# Mutating a minibinder against a response regulatory domain

The target is a response regulatory domain-containing protein, possibly represented here by just one domain. The site is mostly helical, centered on its stretch from Asp24 to His36, which mixes charged and hydrophobic side chains.

Target sequence: MSETAQDVVQKGPLTALFLDDDADILDAAELVLTRHGMRLLKAQSPEAAREKLAANAVDVLLLDLNYRRGDTSGDAGLSFLDEQMKRDAGLPVVVVTGHSGMNIAIQAMRMGAQDFVVKPWNNDRFIASIKAAMEAPRILPQAPQDLNLERSEKELVKAALNRHQFNISAAAKDLGVTRAALYRRMEKHGL

The starting binder had 64 residues and three helices: SNLSPGDISDEEYRRATVEFLKRMKKEYRRQGLSPAQIRAKFLRLAELVGEEISEEVVMEFLAQ

Predicted starting complex, target first:
């Protein structure tokens, strides 16, 4: 299982996953990406997107914030982005949305999306955004704007552990806590 | 004009486009679309991709 997944990642073309409920948009995006030597996985629902993320090595997520018909709030798209950034902040995300979604796209940028592209897109701009997102060093935006203390604590503990490659003593020192306090917080947050 | 390392030549681009259209035609047939519906899909695709594919190229491909 794991070796097969590693082999696919090491040998496959650069792969994008696009979540959008409009099959015509997905087909158009696939043509454009194919012409640039990339593979596109297509998902018309968040569940299909989660399944493809679990089963495939994906190098960039293309995300429509309004992938449900009639939903102009973007709440579903922003919720999916938040979930994905918590699961894997290393996966670059490019938001692809209509003009009505531009204010929501700014919100997504604050949540860690790498770029946004407005539909209908210019093909060169679309490809450039995707390539730049896949090639850029992963520098997370500033600290999350979520003011919930429990979620903020979890994110700080995760960040410290990752920074120090799970060296407990170094992470604890960075957080300003004892090793014992860090272990308790890791246990509290399921880390 | 200028190609980056990941881009393909104009000739390869044309070939990749034809291969994509062939695959999509098979896929639309598998979905049960009629020839007229497949034509409409390809014309919509040309519209969405814009100047990358002309309607004339799509119609010529579909005539095969």
């Amino acid at each position: 299982m794991s070796e097969t997944a590693q082999d696919v990642v090491q040998k496959g073309p650069l792969t994008a996953l696009f979540l959008d409920d409009d099959a015509d948009i997905l087909d158009a995006a696939e043509l454009v990406l194919t012409r640039h030597g990339m593979r596109l996985l297509k998902a018309q629902s968040p569940e299909a997107a989660r399944e493809k993320l679990a089963a495939n090595a994906v190098d960039v997520l293309l995300l429509d914030l309004n992938y449900r018909r009639g939903d102009t709030s973007g709440d579903a798209g922003l919720s999916f982005l938040d979930e994905q950034m918590k699961r894997d902040a290393g996966l670059p995300v490019v938001v692809v949305t209509g003009h009505s979604g531009m204010n929501i796209a700014i919100q997504a940028m604050r949540m860690g999306a790498q770029d946004f592209v407005v539909k209908p897109w210019n093909n060169d701009r679309f490809i450039a955004s995707i390539k730049a997102a896949m090639e850029a060093p992963r520098i997370l935006p500033q600290a999350p704007q979520d003011l919930n203390l429990e979620r903020s604590e979890k994110e700080l503990v995760k960040a410290a552990l990752n920074r120090h490659q799970f060296n407990i003593s170094a992470a604890a020192k960075d957080l300003g806590v004892t090793r014992a306090a860090l272990y308790r917080r890791m246990e509290k947050h399921g880390l | 004009s200028n190609l980056s390392p990941g881009d393909i030549s104009d000739e390869e681009y044309r070939r990749a486009t034809v291969e994509f259209l062939k695959r999509m035609k098979k896929e639309y047939r598998r979905q049960g679309l009629s020839p007229a519906q497949i034509r409409a899909k390809f014309l919509r695709l040309a519209e969405l991709v814009g100047e990358e594919i002309s309607e004339e190229v799509v119609m010529e491909f579909l005539a095969q």

All structures and outcomes below are computational predictions, and none was measured experimentally.

## Tyr13 to Val and Tyr28 to Glu

This pair was expected to hurt binding badly. Binder Tyr13 had rested against target Arg35, and Tyr28 had hydrogen-bonded to target Asp27. The mutant could not be placed reliably. Lost aromatic packing or repulsion between acids might explain this, but the mutations were not separated.

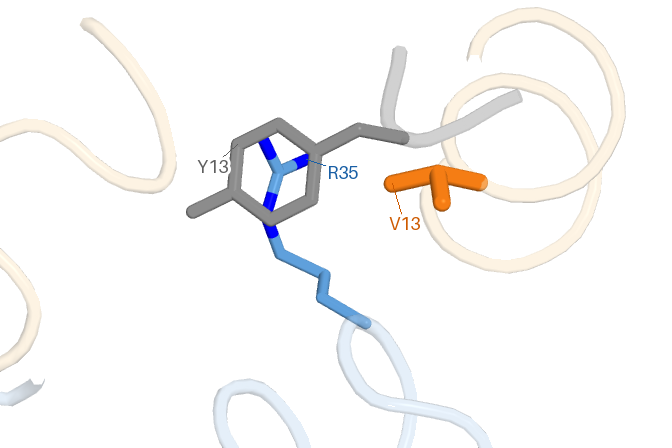
Tyr13 to Val beside target Arg35, with the old side chain gray, the new one orange and target residues blue. In every panel, a dashed line is a polar contact in that particular model; the text follows the consensus of the predictions, so the two can differ.

## Tyr13 to Trp and Glu52 to Pro

Predicted binding was essentially unchanged. The larger ring of Trp13 reached target Leu31 as well as Arg35. Pro52 gave up glutamate's salt bridge to Arg35, and binder Asp7 lost its bridge to target Lys131. The starting design stayed.

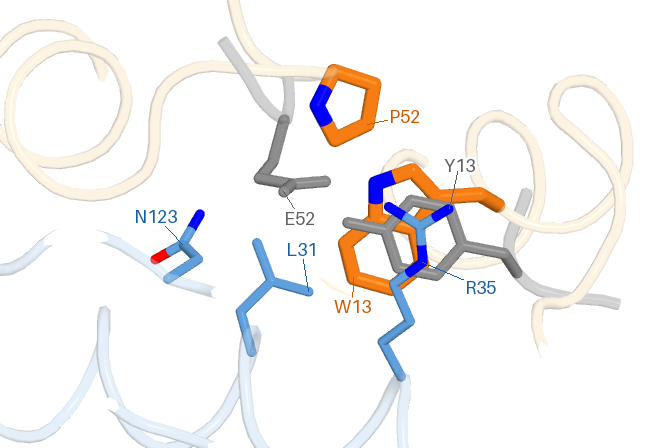
Tyr13 to Trp and Glu52 to Pro, with target Leu31, Arg35 and Asn123.

## Glu51 to Asp

This mutant was less likely to bind, by the model. Glu51, in a binder loop, had no steady target contact, and the shorter aspartate only grazed target Asn123. The contacts did not explain the decline.

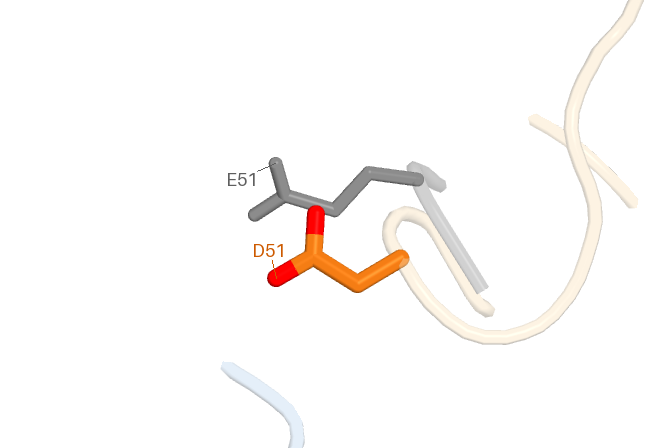
Glu51 to Asp, with no target residue close enough to draw.

## Leu48 to Glu

Predicted binding was sharply reduced. Leu48, on the binder's second helix, had packed against target Asp24, Ile25 and Ala28, and the mutant had no convincing placement. Glutamate probably fared badly because it brought negative charge to a partly hydrophobic patch beside an acid.

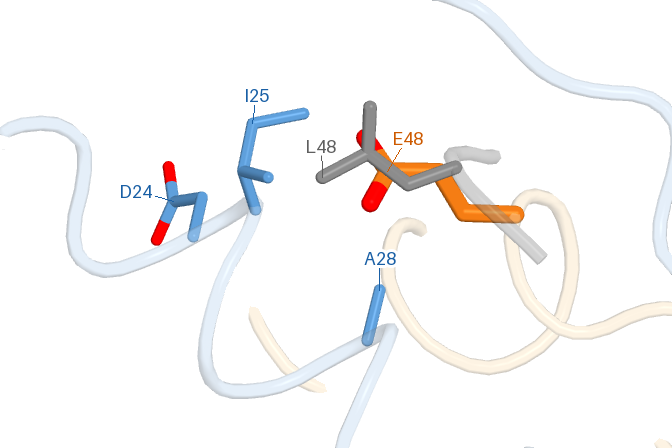
Leu48 to Glu, with target Asp24, Ile25 and Ala28.

## Glu52 to Pro

Alone, this mutation was expected to help greatly, and it was kept. Glu52, on the binder's third helix, had paired with target Arg35 and touched Asn123, but also lay near the like-charged target Asp124. Proline made no steady contact, while binder Gly6 and Ile8 gained hydrogen bonds to target Gly37 and Arg35, respectively. Relieved repulsion or a stiffer backbone may have helped. By comparison, Trp13 had apparently cancelled this benefit in the earlier pair.

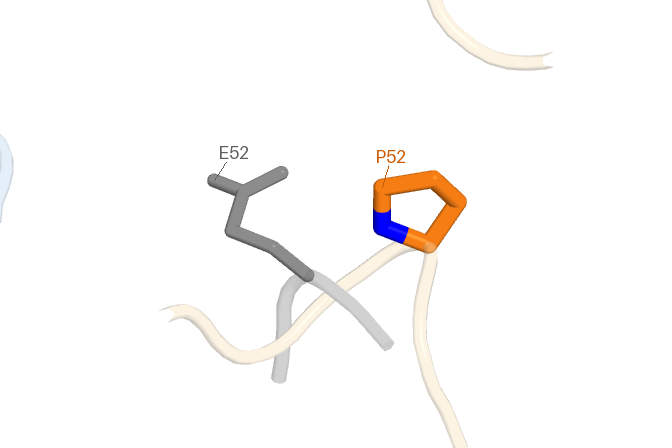
Glu52 to Pro, with the old binder laid onto the new pose and no target residue near enough to show.

## Glu55 to Tyr

The mutant was predicted to bind more tightly and became the best design so far, carrying Pro52 and Tyr55. Neither residue at this third-helix position touched the target steadily, and a few contacts elsewhere disappeared, so the interface offered no clear explanation.

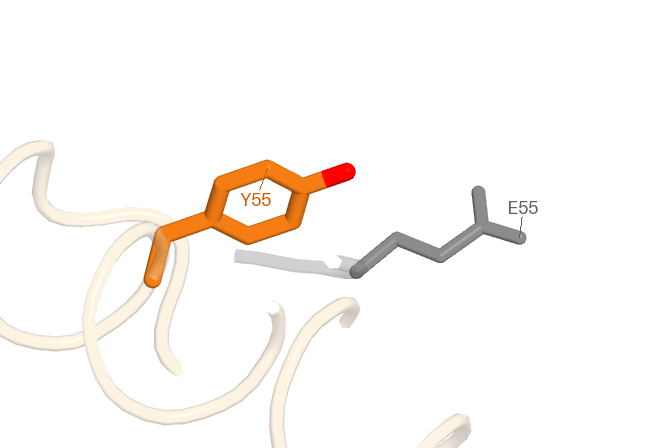
Glu55 to Tyr, with the old binder overlaid on the new pose and no target residue in drawing range.

## Arg44 to Asp and Leu45 to His

Together these were expected to hurt severely. Binder Arg44 had formed salt bridges with target Asp22 and Asp24, while Leu45 had packed on target Asp27, Ala28 and Leu31. The model found no dependable arrangement for the mutant. Either the reversed charge or the more polar histidine could have been responsible.

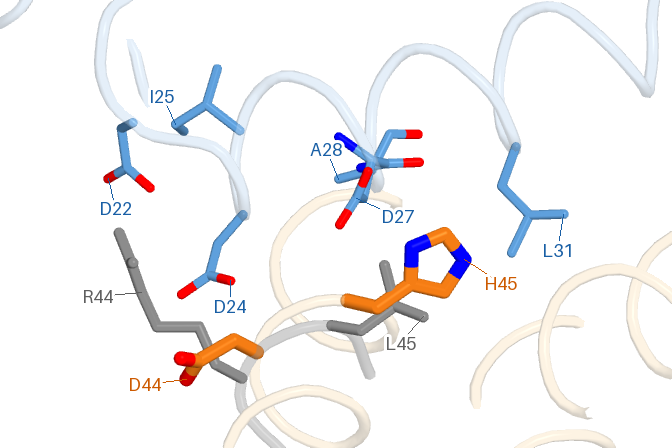
Arg44 to Asp and Leu45 to His, laid onto the earlier pose, with target residues including Asp22, Asp24, Ala28 and Leu31.

## Val49 to Tyr

By the model, this mutant was far less likely to bind. Binder Val49 had sat against target Ala28 and Leu31. Tyrosine kept Ala28 and the backbone hydrogen bond to target Asn123, but traded Leu31 for Ile25, Pro120 and Trp121. Binder Leu48 lost its packing on Ile25 and Ala28, suggesting that the bulky ring crowded out its neighbor.

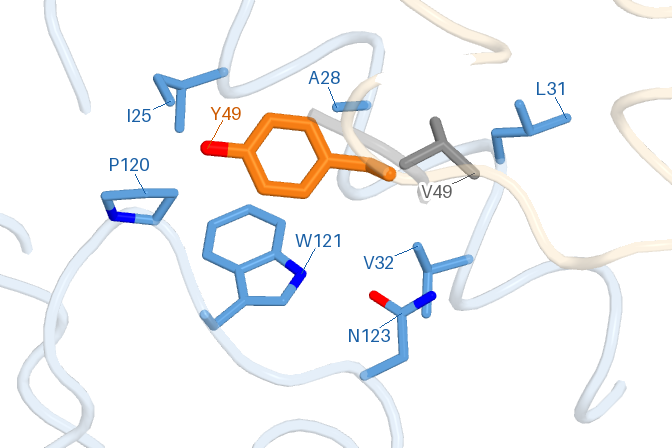
Val49 to Tyr among target residues including Ile25, Ala28, Leu31, Pro120 and Trp121.

## Asp10 to Pro

Predicted binding hardly moved, and proline was not adopted. In the best design so far, Asp10 on the first helix formed a salt bridge with target Arg35. Proline made no steady contact, so that bridge appeared dispensable.

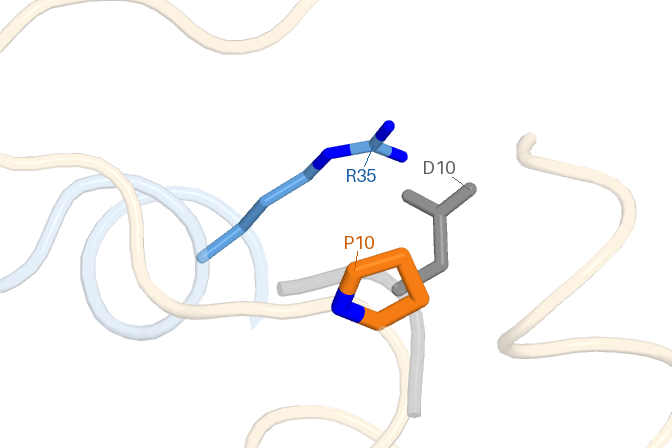
Asp10 to Pro near target Arg35.

## Gly6 to Ser and Glu51 to Val

This mutant was predicted to bind much more weakly. Binder Gly6 lost its backbone hydrogen bond to target Gly37, and position 51 lost its faint contacts with target Arg35 and Asn123. The binder shifted, and its Asp7 and Ile8 lost bonds to target His36 and Arg35. The loop may have needed glycine's flexibility, though Val51 could also have contributed.

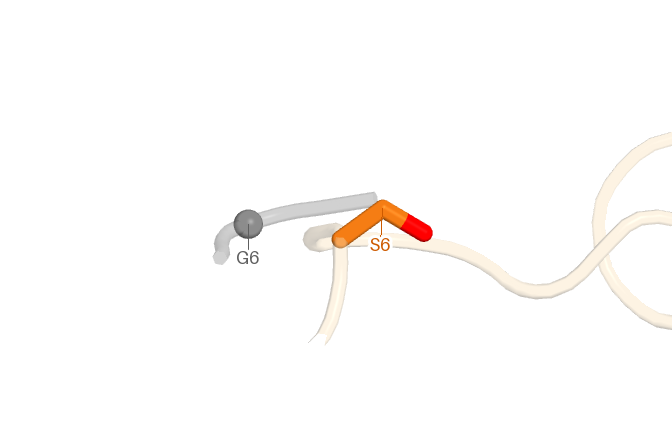
Gly6 to Ser, with the old binder laid onto the new pose and no target residue close enough to draw.

## Lys41 to Ile

A large reduction in predicted binding followed. Lys41, on the binder's second helix, had formed a salt bridge with target Asp24, which isoleucine cannot do. No trustworthy complex emerged, suggesting that this charge pair helped position the binder.

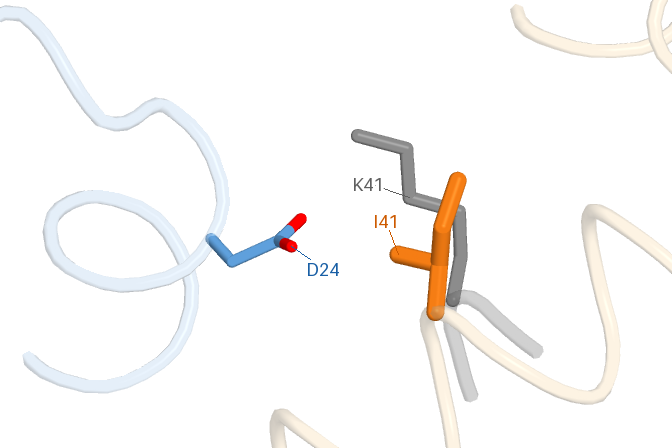
Lys41 to Ile, laid onto the earlier pose, beside target Asp24.

## Arg44 to Tyr

The mutant was about as likely to bind, by the model, and was not kept. Tyrosine lost the salt bridges to target Asp22 and Asp24 but still packed on Asp24. Positive charge thus seemed less important here than at binder position 41.

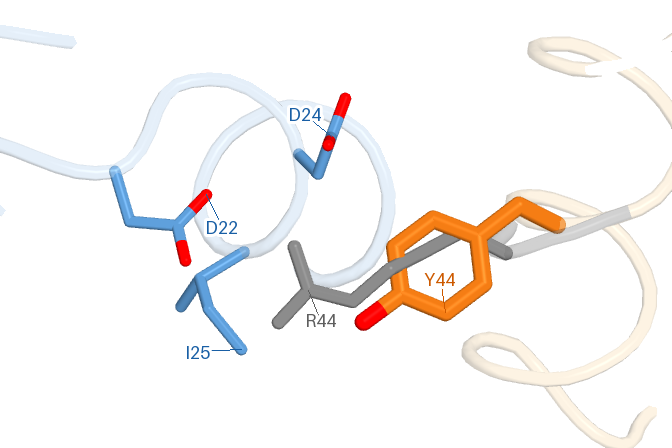
Arg44 to Tyr, with target Asp22, Asp24 and Ile25.

## Tyr28 to Asn

This was expected neither to help nor to hurt appreciably, and Tyr28 stayed. The shorter asparagine lost the hydrogen bond to target Asp27. That bond looked optional, so its loss alone probably did not account for the earlier Val13 and Glu28 result.

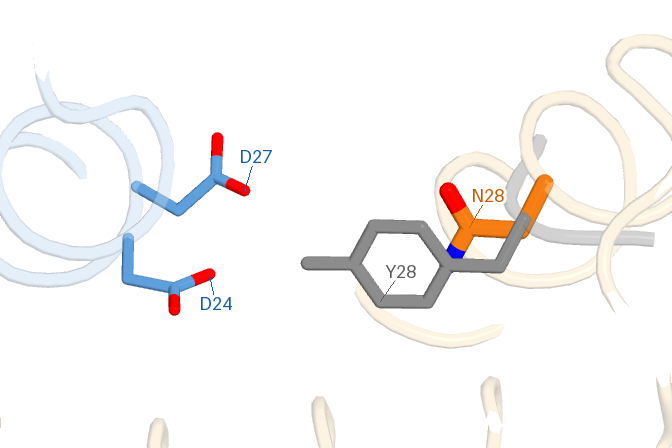
Tyr28 to Asn near target Asp24 and Asp27.

## Asp10 to Glu

Predicted binding was reduced. The longer glutamate preserved the salt bridge to target Arg35, and binder Val49 gained contact with target Val32. Since proline had been tolerated without any bridge, these contacts left the result unexplained.

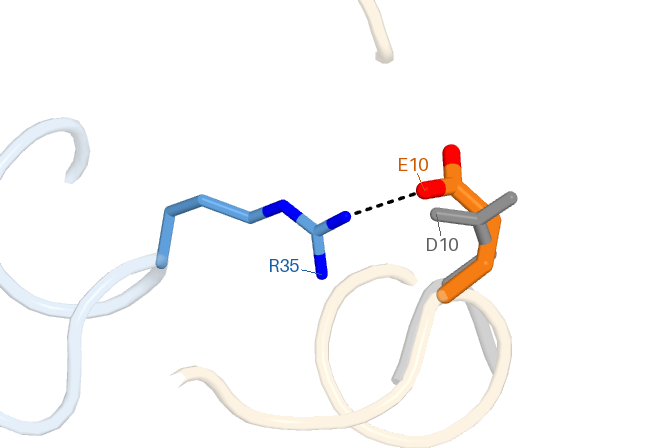
Asp10 to Glu beside target Arg35.

## Ser9 to Lys and Glu51 to Thr

The model predicted weaker binding for this pair. Lys9 lost serine's light touch on target Arg35, while Thr51 still brushed Arg35 and Asn123. The binder moved, and its residues 6 to 8 lost contacts with target Gly37, His36 and Thr34. Lysine might have been repelled by Arg35, but neither mutation was isolated.

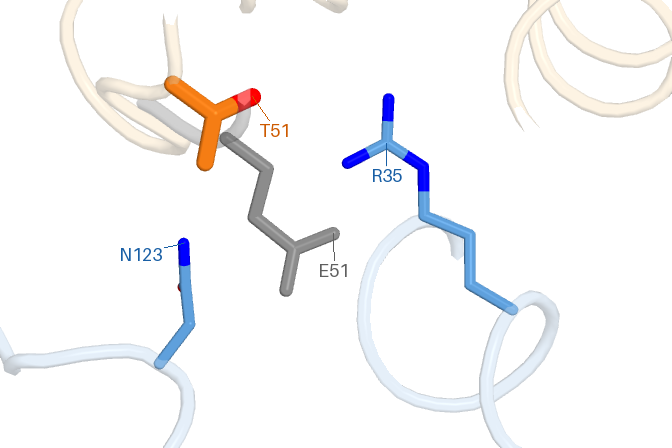
Glu51 to Thr, with target Arg35 and Asn123.

## Ser4 to Leu and Val58 to Ile

Predicted binding improved, and both mutations joined the best design so far. Ser4, in the binder's opening loop, had made no steady contact, whereas leucine packed against target Leu14, Lys131, Met134 and Glu135. Binder Pro5 also gained contacts with Leu14 and Gly37, although Gly6 lost its hydrogen bond. Position 58 stayed off the interface. New hydrophobic packing was a plausible cause, but a contribution from Ile58 could not be excluded.

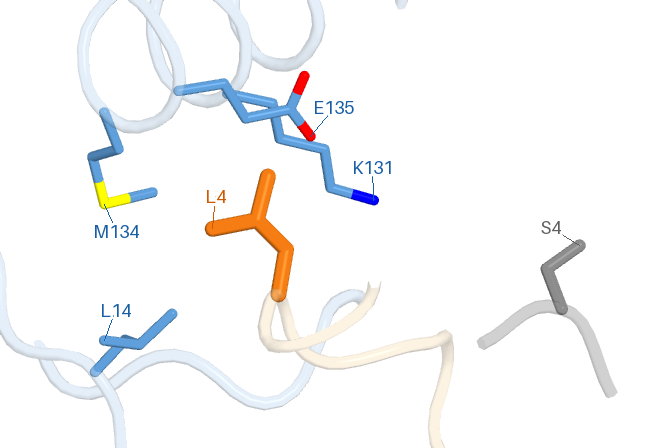
Ser4 to Leu, with the old binder laid onto the new pose, among target Leu14, Lys131, Met134 and Glu135.

## Leu4 to Phe

The mutant was predicted to bind about equally well, so leucine remained. Phenylalanine touched the same target residues, suggesting that this patch accepted either hydrophobic shape without rewarding extra bulk.

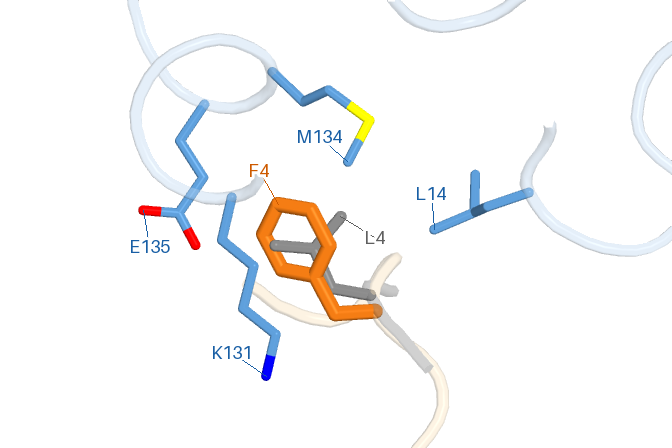
Leu4 to Phe, with target Leu14, Lys131, Met134 and Glu135.

## The final design

The best design overall carried Leu4, Pro52, Tyr55 and Ile58. It had a confidently modelled interface and was far more likely to bind than the start, by the model.

Final sequence: SNLLPGDISDEEYRRATVEFLKRMKKEYRRQGLSPAQIRAKFLRLAELVGEPISYEVIMEFLAQ

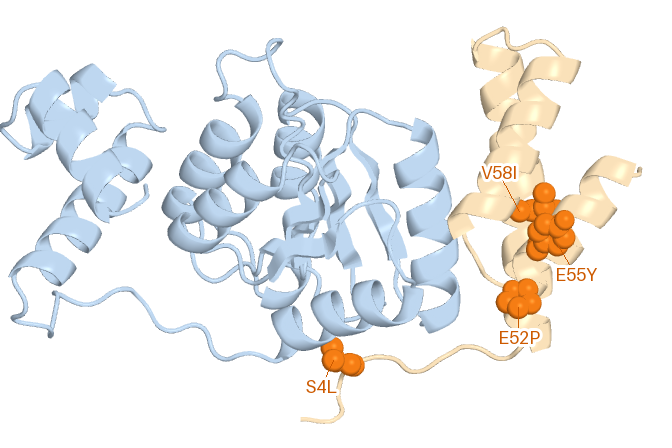
The final complex, with the target pale blue, the binder pale orange and the side chains that differ from the start as orange spheres.

## What this target wants

The predictions favor a hydrophobic core over target Ala28 and Leu31, supplied by binder Leu45, Leu48 and a compact Val49. Binder Tyr13, Thr17 and Phe20 also covered Leu31, though the last two were never varied. Beside this core, the predictions favor a positive residue at binder position 41 facing target Asp24, while the polar contacts of binder positions 10, 28 and 44 appeared optional.

They also favor an opening loop lying along target Thr34 to Gly37, probably with leucine or phenylalanine at binder position 4 against target Leu14 and Met134. Proline at binder position 52 and tyrosine at 55 were preferred to glutamate, despite making no steady contact.

By the model, the things to avoid in the binder are an acid at 48, a bulky ring at 49, loss of the charge at 41, glutamate at 10 and probably tryptophan at 13. Glu51 is best left alone, since every mutant that replaced it had reduced predicted binding, although only aspartate was tried by itself.